# Fitting a minibinder to the endoribonuclease YbeY

The surface of bacterial YbeY covered here is a sheet of strands, bordered by a helix on one side and a histidine-rich corner nearby. An 80-residue minibinder lays two helices and its C-terminal tail across it. All structures and outcomes below are computed predictions, untested by experiment.

Target sequence: MIYDSRKRDGTFSIANTTKGGIPTLPFFDIKEAVLGKKYSLSLVFIGDKLSRKLNKQYRKKDVRTNILSFPIVKNEGEIFINTKKAREEARQNNTQYKIHLAHLFIHGLIHLKGYTHSSTMEREEAKVFKKFFKDNL

Starting binder: MKASEIFRELIESIEDPDLRDFVRNYAERFARVARKEGVPEDERVKYALEVARIVREYPEDAKDKILLLFPEAFGKEPYY

In silico complex, binder last:
């Protein structure tokens, strides 16, 4: 009974390198719905400084950004969300920070599923958001 | 010395439980991906030693500096 190929569930970790708190959201349930149980995901909340460094190094743009989603290997990914940029965007859009953060996270997950920017990707994002946040529509 | 032993000793030495949990999670993920990618042990040791150096030399910036190492080792072009 020492082998069972069905028991290779992925891991899910959340890390916060910022001083602010992270809103309570069903991150694990959303990750499972989009990427499945076998996908290992690292979700990291970062500030402007690291966001800018990552963006410059990997996209050659020396500016901060809101989210970067790294495919690592099959069924392995890492998402960096810049909380300061996300808060600013929420204010600019007159939306709750918690809701904007959920949108960013879903966006990153759909990318890691293999979508590129398109109307199809936007529909998939909306479908996932509706599933978890009906009362906020 | 193996990278896993370096990480274990480092994790045991970290007094701040938040940083310790961060490094533990990083080490577990690094080991999993390094195994999938077939990374040679001597290269894994280099990364483990770099993490240890960062924790020793930059305790207040350690998380940010360590976070740069994983995409450097394994990263593909990111989505945005």
């Amino acid at each position: 009974m020492i082998y069972d190929s069905r028991k290779r569930d992925g891991t899910f970790s959340i890390a916060n390198t910022t001083k602010g708190g992270i809103p309570t959201l069903p991150f694990f349930d959303i990750k499972e719905a989009v990427l499945g149980k076998k996908y290992s995901l690292s979700l990291v909340f970062i500030g402007d400084k690291l966001s800018r460094k990552l963006n410059k190094q990997y996209r050659k743009k020396d500016v901060r950004t809101n989210i970067l989603s790294f495919p690592i290997v099959k069924n392995e990914g890492e998402i960096f969300i810049n909380t300061k940029k996300a808060r600013e965007e929420a204010r600019q859009n007159n939306t709750q920070y918690k809701i904007h953060l959920a949108h960013l996270f879903i966006h990153g997950l759909i990318h890691l599923k293999g979508y590129t920017h398109s109307s199809t990707m936007e529909r998939e994002e909306a479908k996932v958001f509706k599933k978890f946040f009906k009362d906020n529509l | 010395m193996k990278a896993s032993e370096i990480f274990r000793e480092l994790i045991e030495s970290i007094e701040d439980p938040d940083l310790r949990d961060f490094v533990r999670n990083y080490a577990e993920r690094f080991a999993r991906v390094a195994r999938k990618e077939g990374v040679p042990e001597d290269e894994r040791v280099k990364y483990a030693l770099e993490v240890a150096r960062i924790v020793r030399e930059y305790p207040e910036d350690a998380k940010d500096k360590i976070l740069l190492l994983f995409p450097e080792a394994f990263g593909k072009e990111p989505y945005y």

Each mutant carries substitutions in the binder and is compared with the parent, the best design up to that point.

## 1. F70L+P71W

Problem: The binder's Phe70 rests on the target's Ile72, and its Pro71 on the target's Tyr58, Phe70 and Phe80. What does F70L+P71W do?

Solution: It is predicted to impair binding severely, and no reliable bound structure emerges. Tryptophan may be too large for this aromatic patch, though either substitution could be responsible.

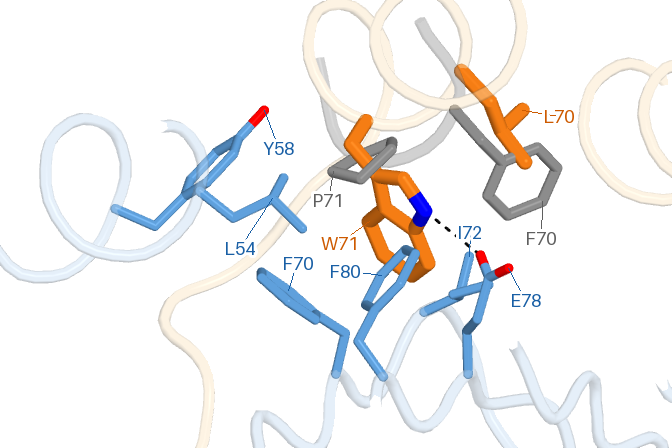
F70L+P71W near the target's Tyr58, Phe70, Ile72 and Phe80, with old side chains gray, new ones orange and target residues blue. Here and below, any dashes link polar atoms that lie close in one sampled model; some don't hold up in repeat predictions, and the text doesn't count them.

## 2. L67F+Y80M

Problem: Binder Leu67 touches target Val44, Leu50 and Phe80, while binder Tyr80 lies against target Arg59. How does L67F+Y80M fare?

Solution: Computed binding goes down sharply. The binder's placement becomes uncertain, so contacts cannot explain the loss. The starting design remains the parent.

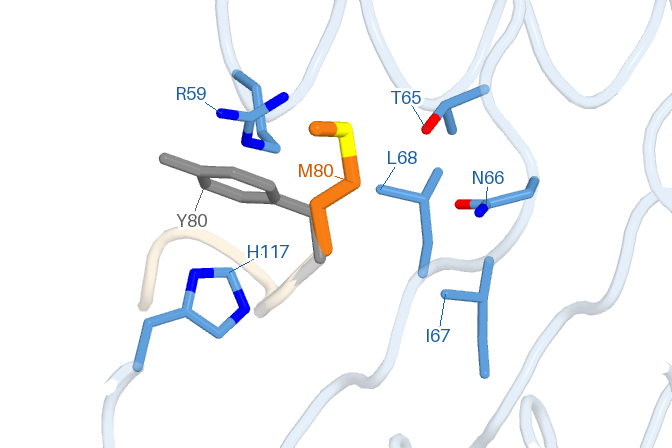
Y80M beside the target's Arg59, Thr65, Asn66 and His117.

## 3. L67V+L68I

Problem: Next to Leu67, the binder's Leu68 meets the target's Leu50, Lys53 and Leu54. What follows from L67V+L68I?

Solution: The pair is predicted to improve binding greatly and becomes the parent. Val67 contacts target Thr17, Val44 and Phe80, while Ile68 only grazes its neighbors. Elsewhere, binder Asn25 reaches target Ser13, and binder Lys63 hydrogen-bonds to the backbone of target Asn16. More compact side chains may let both helices settle better.

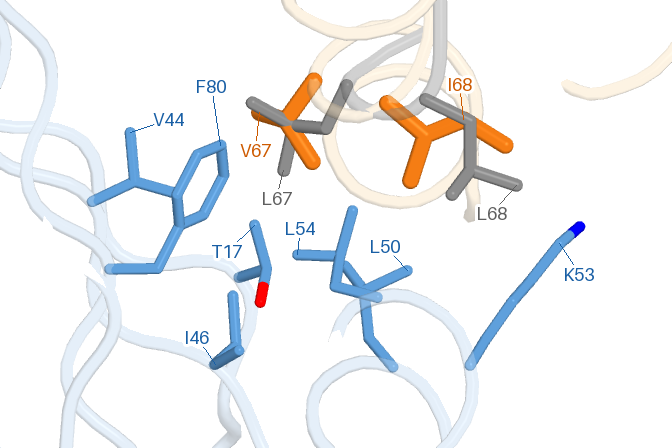
L67V+L68I among the target's Val44, Leu50, Lys53, Leu54 and Phe80.

## 4. R29M+P78V

Problem: Binder Arg29 touches target Ser42 and forms a salt bridge with target Glu78. In the tail, Pro78 sits against target Tyr58, Leu68 and Phe70. Does R29M+P78V matter?

Solution: Computed binding hardly moves, and the parent stays. Met29 keeps the Ser42 contact, and Val78 adds target Arg59. Binder Tyr26 now hydrogen-bonds to target Glu78, perhaps compensating for the lost salt bridge.

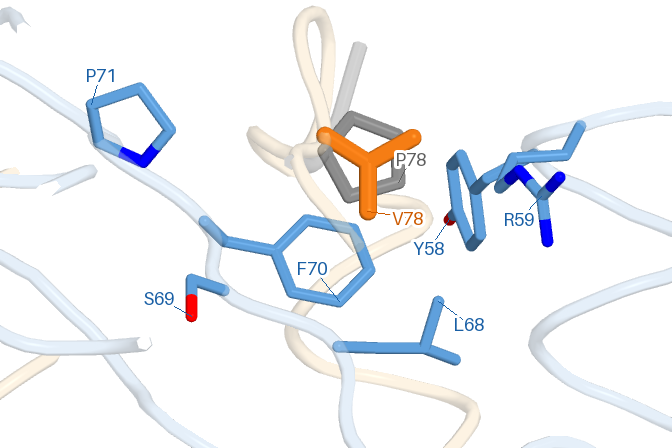
P78V with the target's Tyr58, Arg59, Leu68 and Phe70.

## 5. P71L

Problem: The binder's Pro71 faces the target's Tyr58, Phe70 and Phe80, and its backbone hydrogen-bonds to Tyr58. What about P71L alone?

Solution: It is predicted to stabilize the complex and is carried forward. Leu71 keeps those contacts and also reaches target Leu54, while binder Tyr26 engages target Val44 and Glu78. Leucine probably fills the hydrophobic patch more fully than proline, without the bulk of tryptophan.

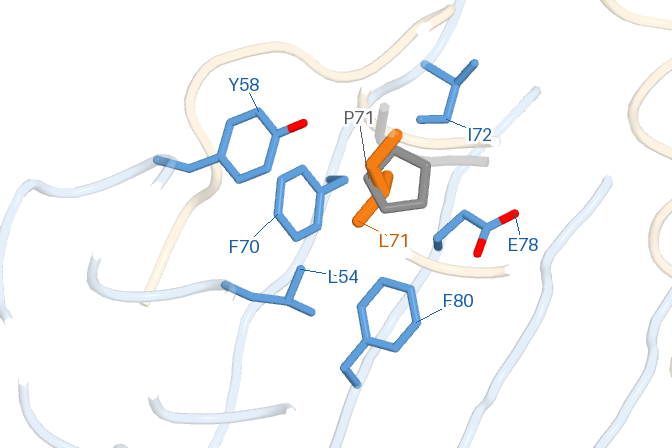
P71L amid the target's Leu54, Tyr58, Phe70 and Phe80.

## 6. R29L+V33N

Problem: Binder Arg29 still pairs with target Glu78, and binder Val33 covers target Ile72, Val73 and Glu76. What is the effect of R29L+V33N?

Solution: The mutant is computed to be neutral and is set aside. Leu29 lies against target Ser42 and Glu78, while Asn33 gives up its hydrophobic neighbors for a hydrogen bond to target Glu76. The exchanges may roughly cancel.

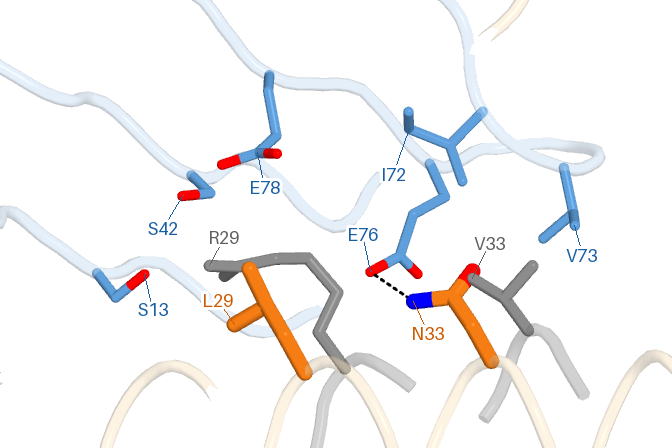
R29L+V33N opposite the target's Ser42, Ile72, Val73, Glu76 and Glu78.

## 7. K63Y

Problem: The binder's Lys63 touches target Thr17 and hydrogen-bonds to the backbone of target Asn16. How does K63Y compare?

Solution: It is expected to make little difference, so lysine stays. Tyr63 keeps the Thr17 contact without the hydrogen bond, suggesting that this bond is dispensable.

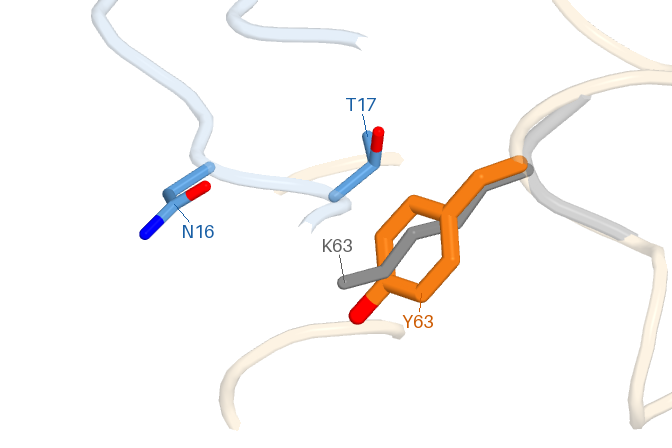
K63Y next to the target's Asn16 and Thr17.

## 8. E37P+D64E

Problem: Binder Glu37 leans on target Val73, and binder Asp64 on target Leu50. What happens with E37P+D64E?

Solution: The pair is expected to hurt and is dropped. Glu64 still touches Leu50, but Pro37 has no lasting contact with the target, and binder Val67 loses its contact with Leu50. Proline lacks a backbone NH and may disturb the helix, although its effect is not isolated.

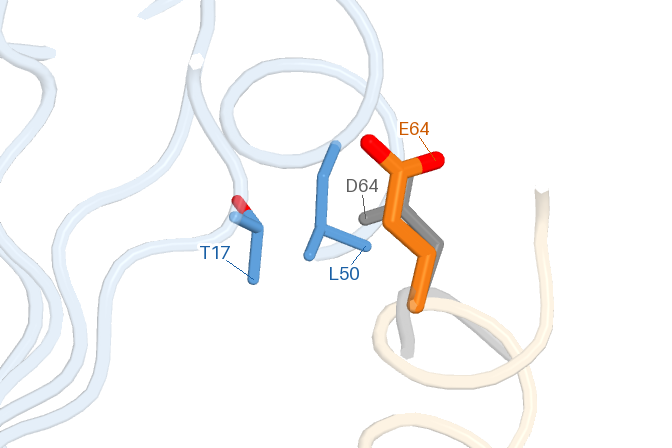
D64E beside the target's Thr17 and Leu50.

## 9. R29M+Y80H

Problem: Binder Arg29 faces target Ser42 and Glu78. The terminal Tyr80 touches target Arg59 and His117, and its backbone hydrogen-bonds to target His107, His111 and His117. Where does R29M+Y80H lead?

Solution: Computed binding goes up, making this the new parent. Met29 rests on Ser42 and Glu78. His80 retains Arg59 and the bond to His107, and gains hydrogen bonds to target Thr65 and Asn66. Its smaller polar ring plausibly suits that loop, but R29M may contribute too.

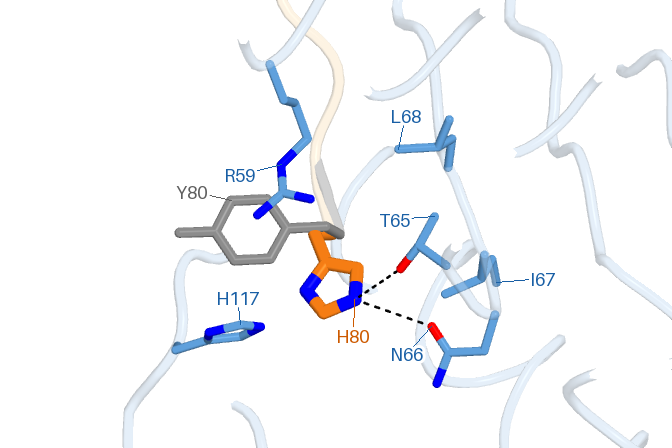
Y80H near the target's Arg59, Thr65, Asn66 and His117.

## 10. V67W+H80Y

Problem: Binder Val67 now touches target Leu50 and Phe80, while His80 bonds to target Thr65 and Asn66. What does V67W+H80Y bring?

Solution: It is computed to be strongly unfavorable and is discarded. Tyr80 resumes its earlier contacts. Trp67 spreads over target Ser42, Val44, Glu78 and Phe80, and binder Tyr26 loses Glu78. Since earlier parents accommodated Tyr80, crowding by tryptophan seems the likelier main cause.

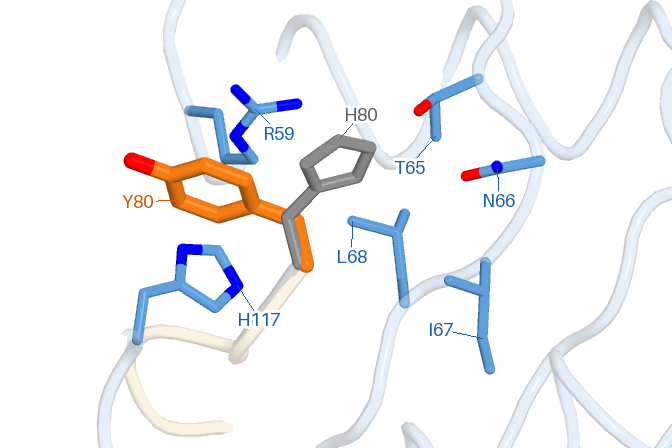
H80Y with the target's Arg59, Thr65, Asn66 and His117.

## 11. N25D+E72G

Problem: Binder Asn25 touches target Ser13, and binder Glu72 bonds to target Tyr58 through its backbone. Does N25D+E72G shift anything?

Solution: Computed binding stays about level, and the parent is kept. Both contacts survive, probably because aspartate matches asparagine in shape and glycine can supply the same backbone bond.

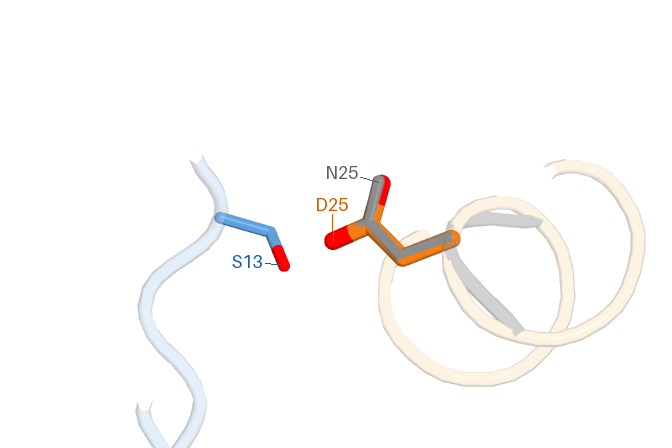
N25D beside the target's Ser13.

## 12. K36P+L71P

Problem: The binder's Lys36 hydrogen-bonds to the backbone of target Lys74, and its Leu71 sits in the patch around target Tyr58. How does K36P+L71P turn out?

Solution: It is predicted to destabilize the complex drastically, with no dependable binding arrangement, and is dropped. Earlier parents docked with Pro71, so a helix disrupted by Pro36 may compound the loss of leucine.

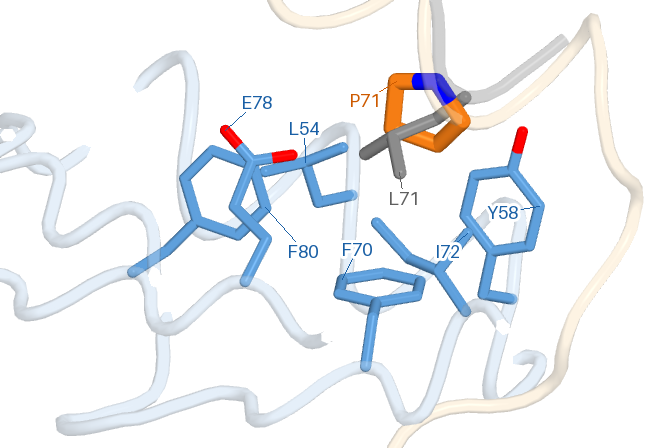
L71P among the target's Leu54, Tyr58, Phe70 and Phe80.

## 13. F22Y+D64F

Problem: Binder Phe22 covers target Ala15 and Thr17, while binder Asp64 hydrogen-bonds to Thr17 and touches target Leu50. What comes of F22Y+D64F?

Solution: The pair is expected to hurt badly, leaving the parent in place. Phe64 contacts Thr17 and Leu50 but cannot make the hydrogen bond. Tyr22 moves to target Ser13, and binder Met29 leaves target Ser42 and Glu78. Added bulk near Thr17 may push the binder out of register.

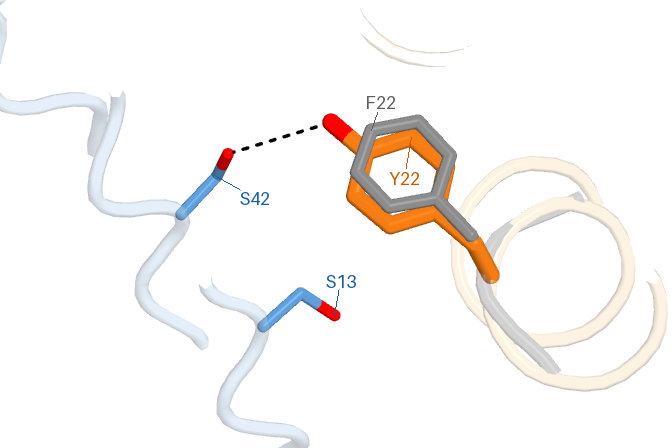
F22Y near the target's Ser13 and Ser42, with the old binder laid onto the new pose.

## 14. M29F+E37K

Problem: Binder Met29 lies over target Ser42 and Glu78, and binder Glu37 against target Val73. What does M29F+E37K change?

Solution: It is predicted to leave binding much as it was and is not adopted. Both new residues keep the same partners, suggesting tolerance for a ring at 29 and a reversed charge at 37.

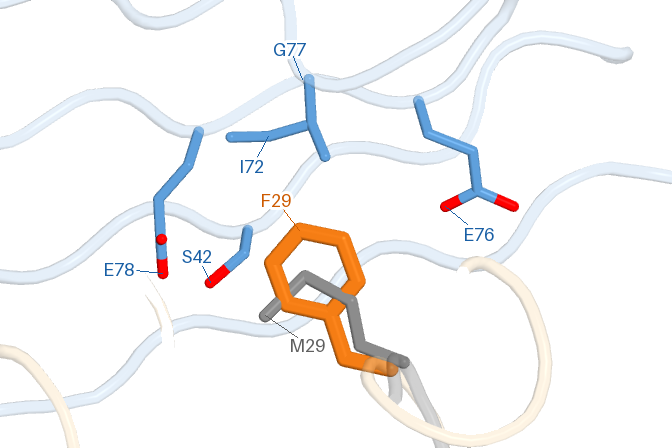
M29F facing the target's Ser42, Ile72, Glu76 and Glu78.

## 15. E72P+Y79Q

Problem: Binder Glu72 makes a backbone bond to target Tyr58. Binder Tyr79 pairs backbones with target Ser69 and touches target Pro71 and His111. What is the result of E72P+Y79Q?

Solution: The mutant is predicted to impair binding and is set aside. Pro72 loses the hydrogen bond and only brushes target Gln57 and Tyr58. Gln79 keeps Ser69 and His111 but loses target Pro71. Either the missing bond or the missing ring could account for it.

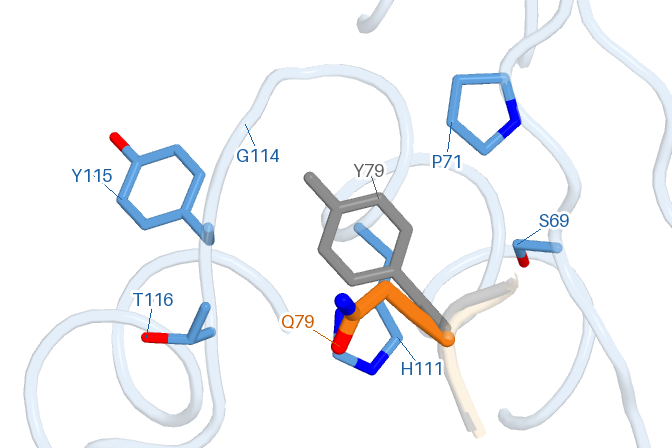
Y79Q near the target's Ser69, Pro71 and His111.

## 16. R32K+L71N

Problem: Binder Arg32 hydrogen-bonds to target Thr11 and forms a salt bridge with target Glu76, while Leu71 occupies the hydrophobic patch. How does R32K+L71N fare?

Solution: Computed binding goes down, and the parent stands. Lys32 bonds to target Thr11 and Ser40 but loses the salt bridge. Asn71 keeps Tyr58 and bonds to target Glu78, yet abandons target Leu54, Phe70 and Phe80. A polar amide probably suits this patch poorly, though R32K may share the cost.

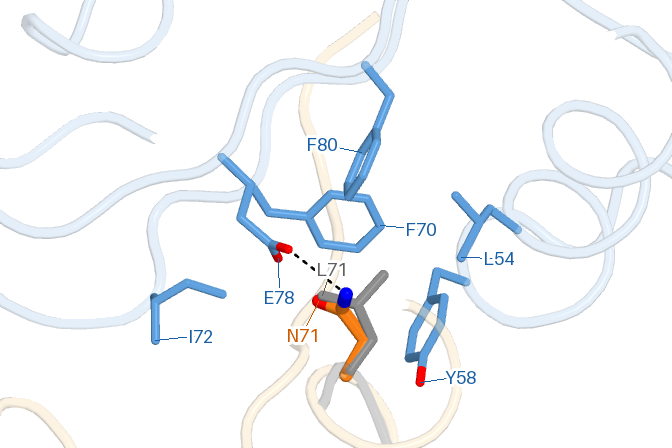
L71N with the target's Leu54, Tyr58, Phe70, Glu78 and Phe80.

## What YbeY wants from a binder

The best design is mutant 9, carrying R29M+L67V+L68I+P71L+Y80H. It is predicted to bind far better than the starting design, with a confidently modelled interface.

Final binder: MKASEIFRELIESIEDPDLRDFVRNYAEMFARVARKEGVPEDERVKYALEVARIVREYPEDAKDKIVILFLEAFGKEPYH

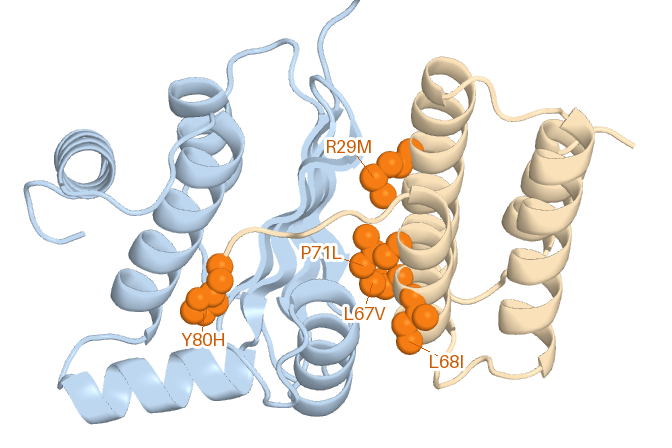
The final complex, with the target pale blue, the binder pale orange and side chains that differ from the start as orange spheres.

The predictions favor moderately sized aliphatic side chains at the center: the binder's Val67 and Ile68, together, against target Leu50, and Leu71 against target Leu54, Tyr58, Phe70 and Phe80. In the tail, they favor keeping Tyr79 paired with target Ser69 and placing a small polar ring, His80, by target Thr65 and Asn66, though histidine was tested only alongside Met29.

On the other helix, the best design holds Phe22 over target Ala15 and Thr17, and Arg32 by target Glu76. Binder positions 25, 29, 33 and 63 appear more forgiving.

The predictions argue against large aromatics at binder positions 64, 67 and 71, a polar residue at 71, and proline at 36, 37 or 72. Each appeared only in double mutants, so these are cautions whose individual costs remain unknown.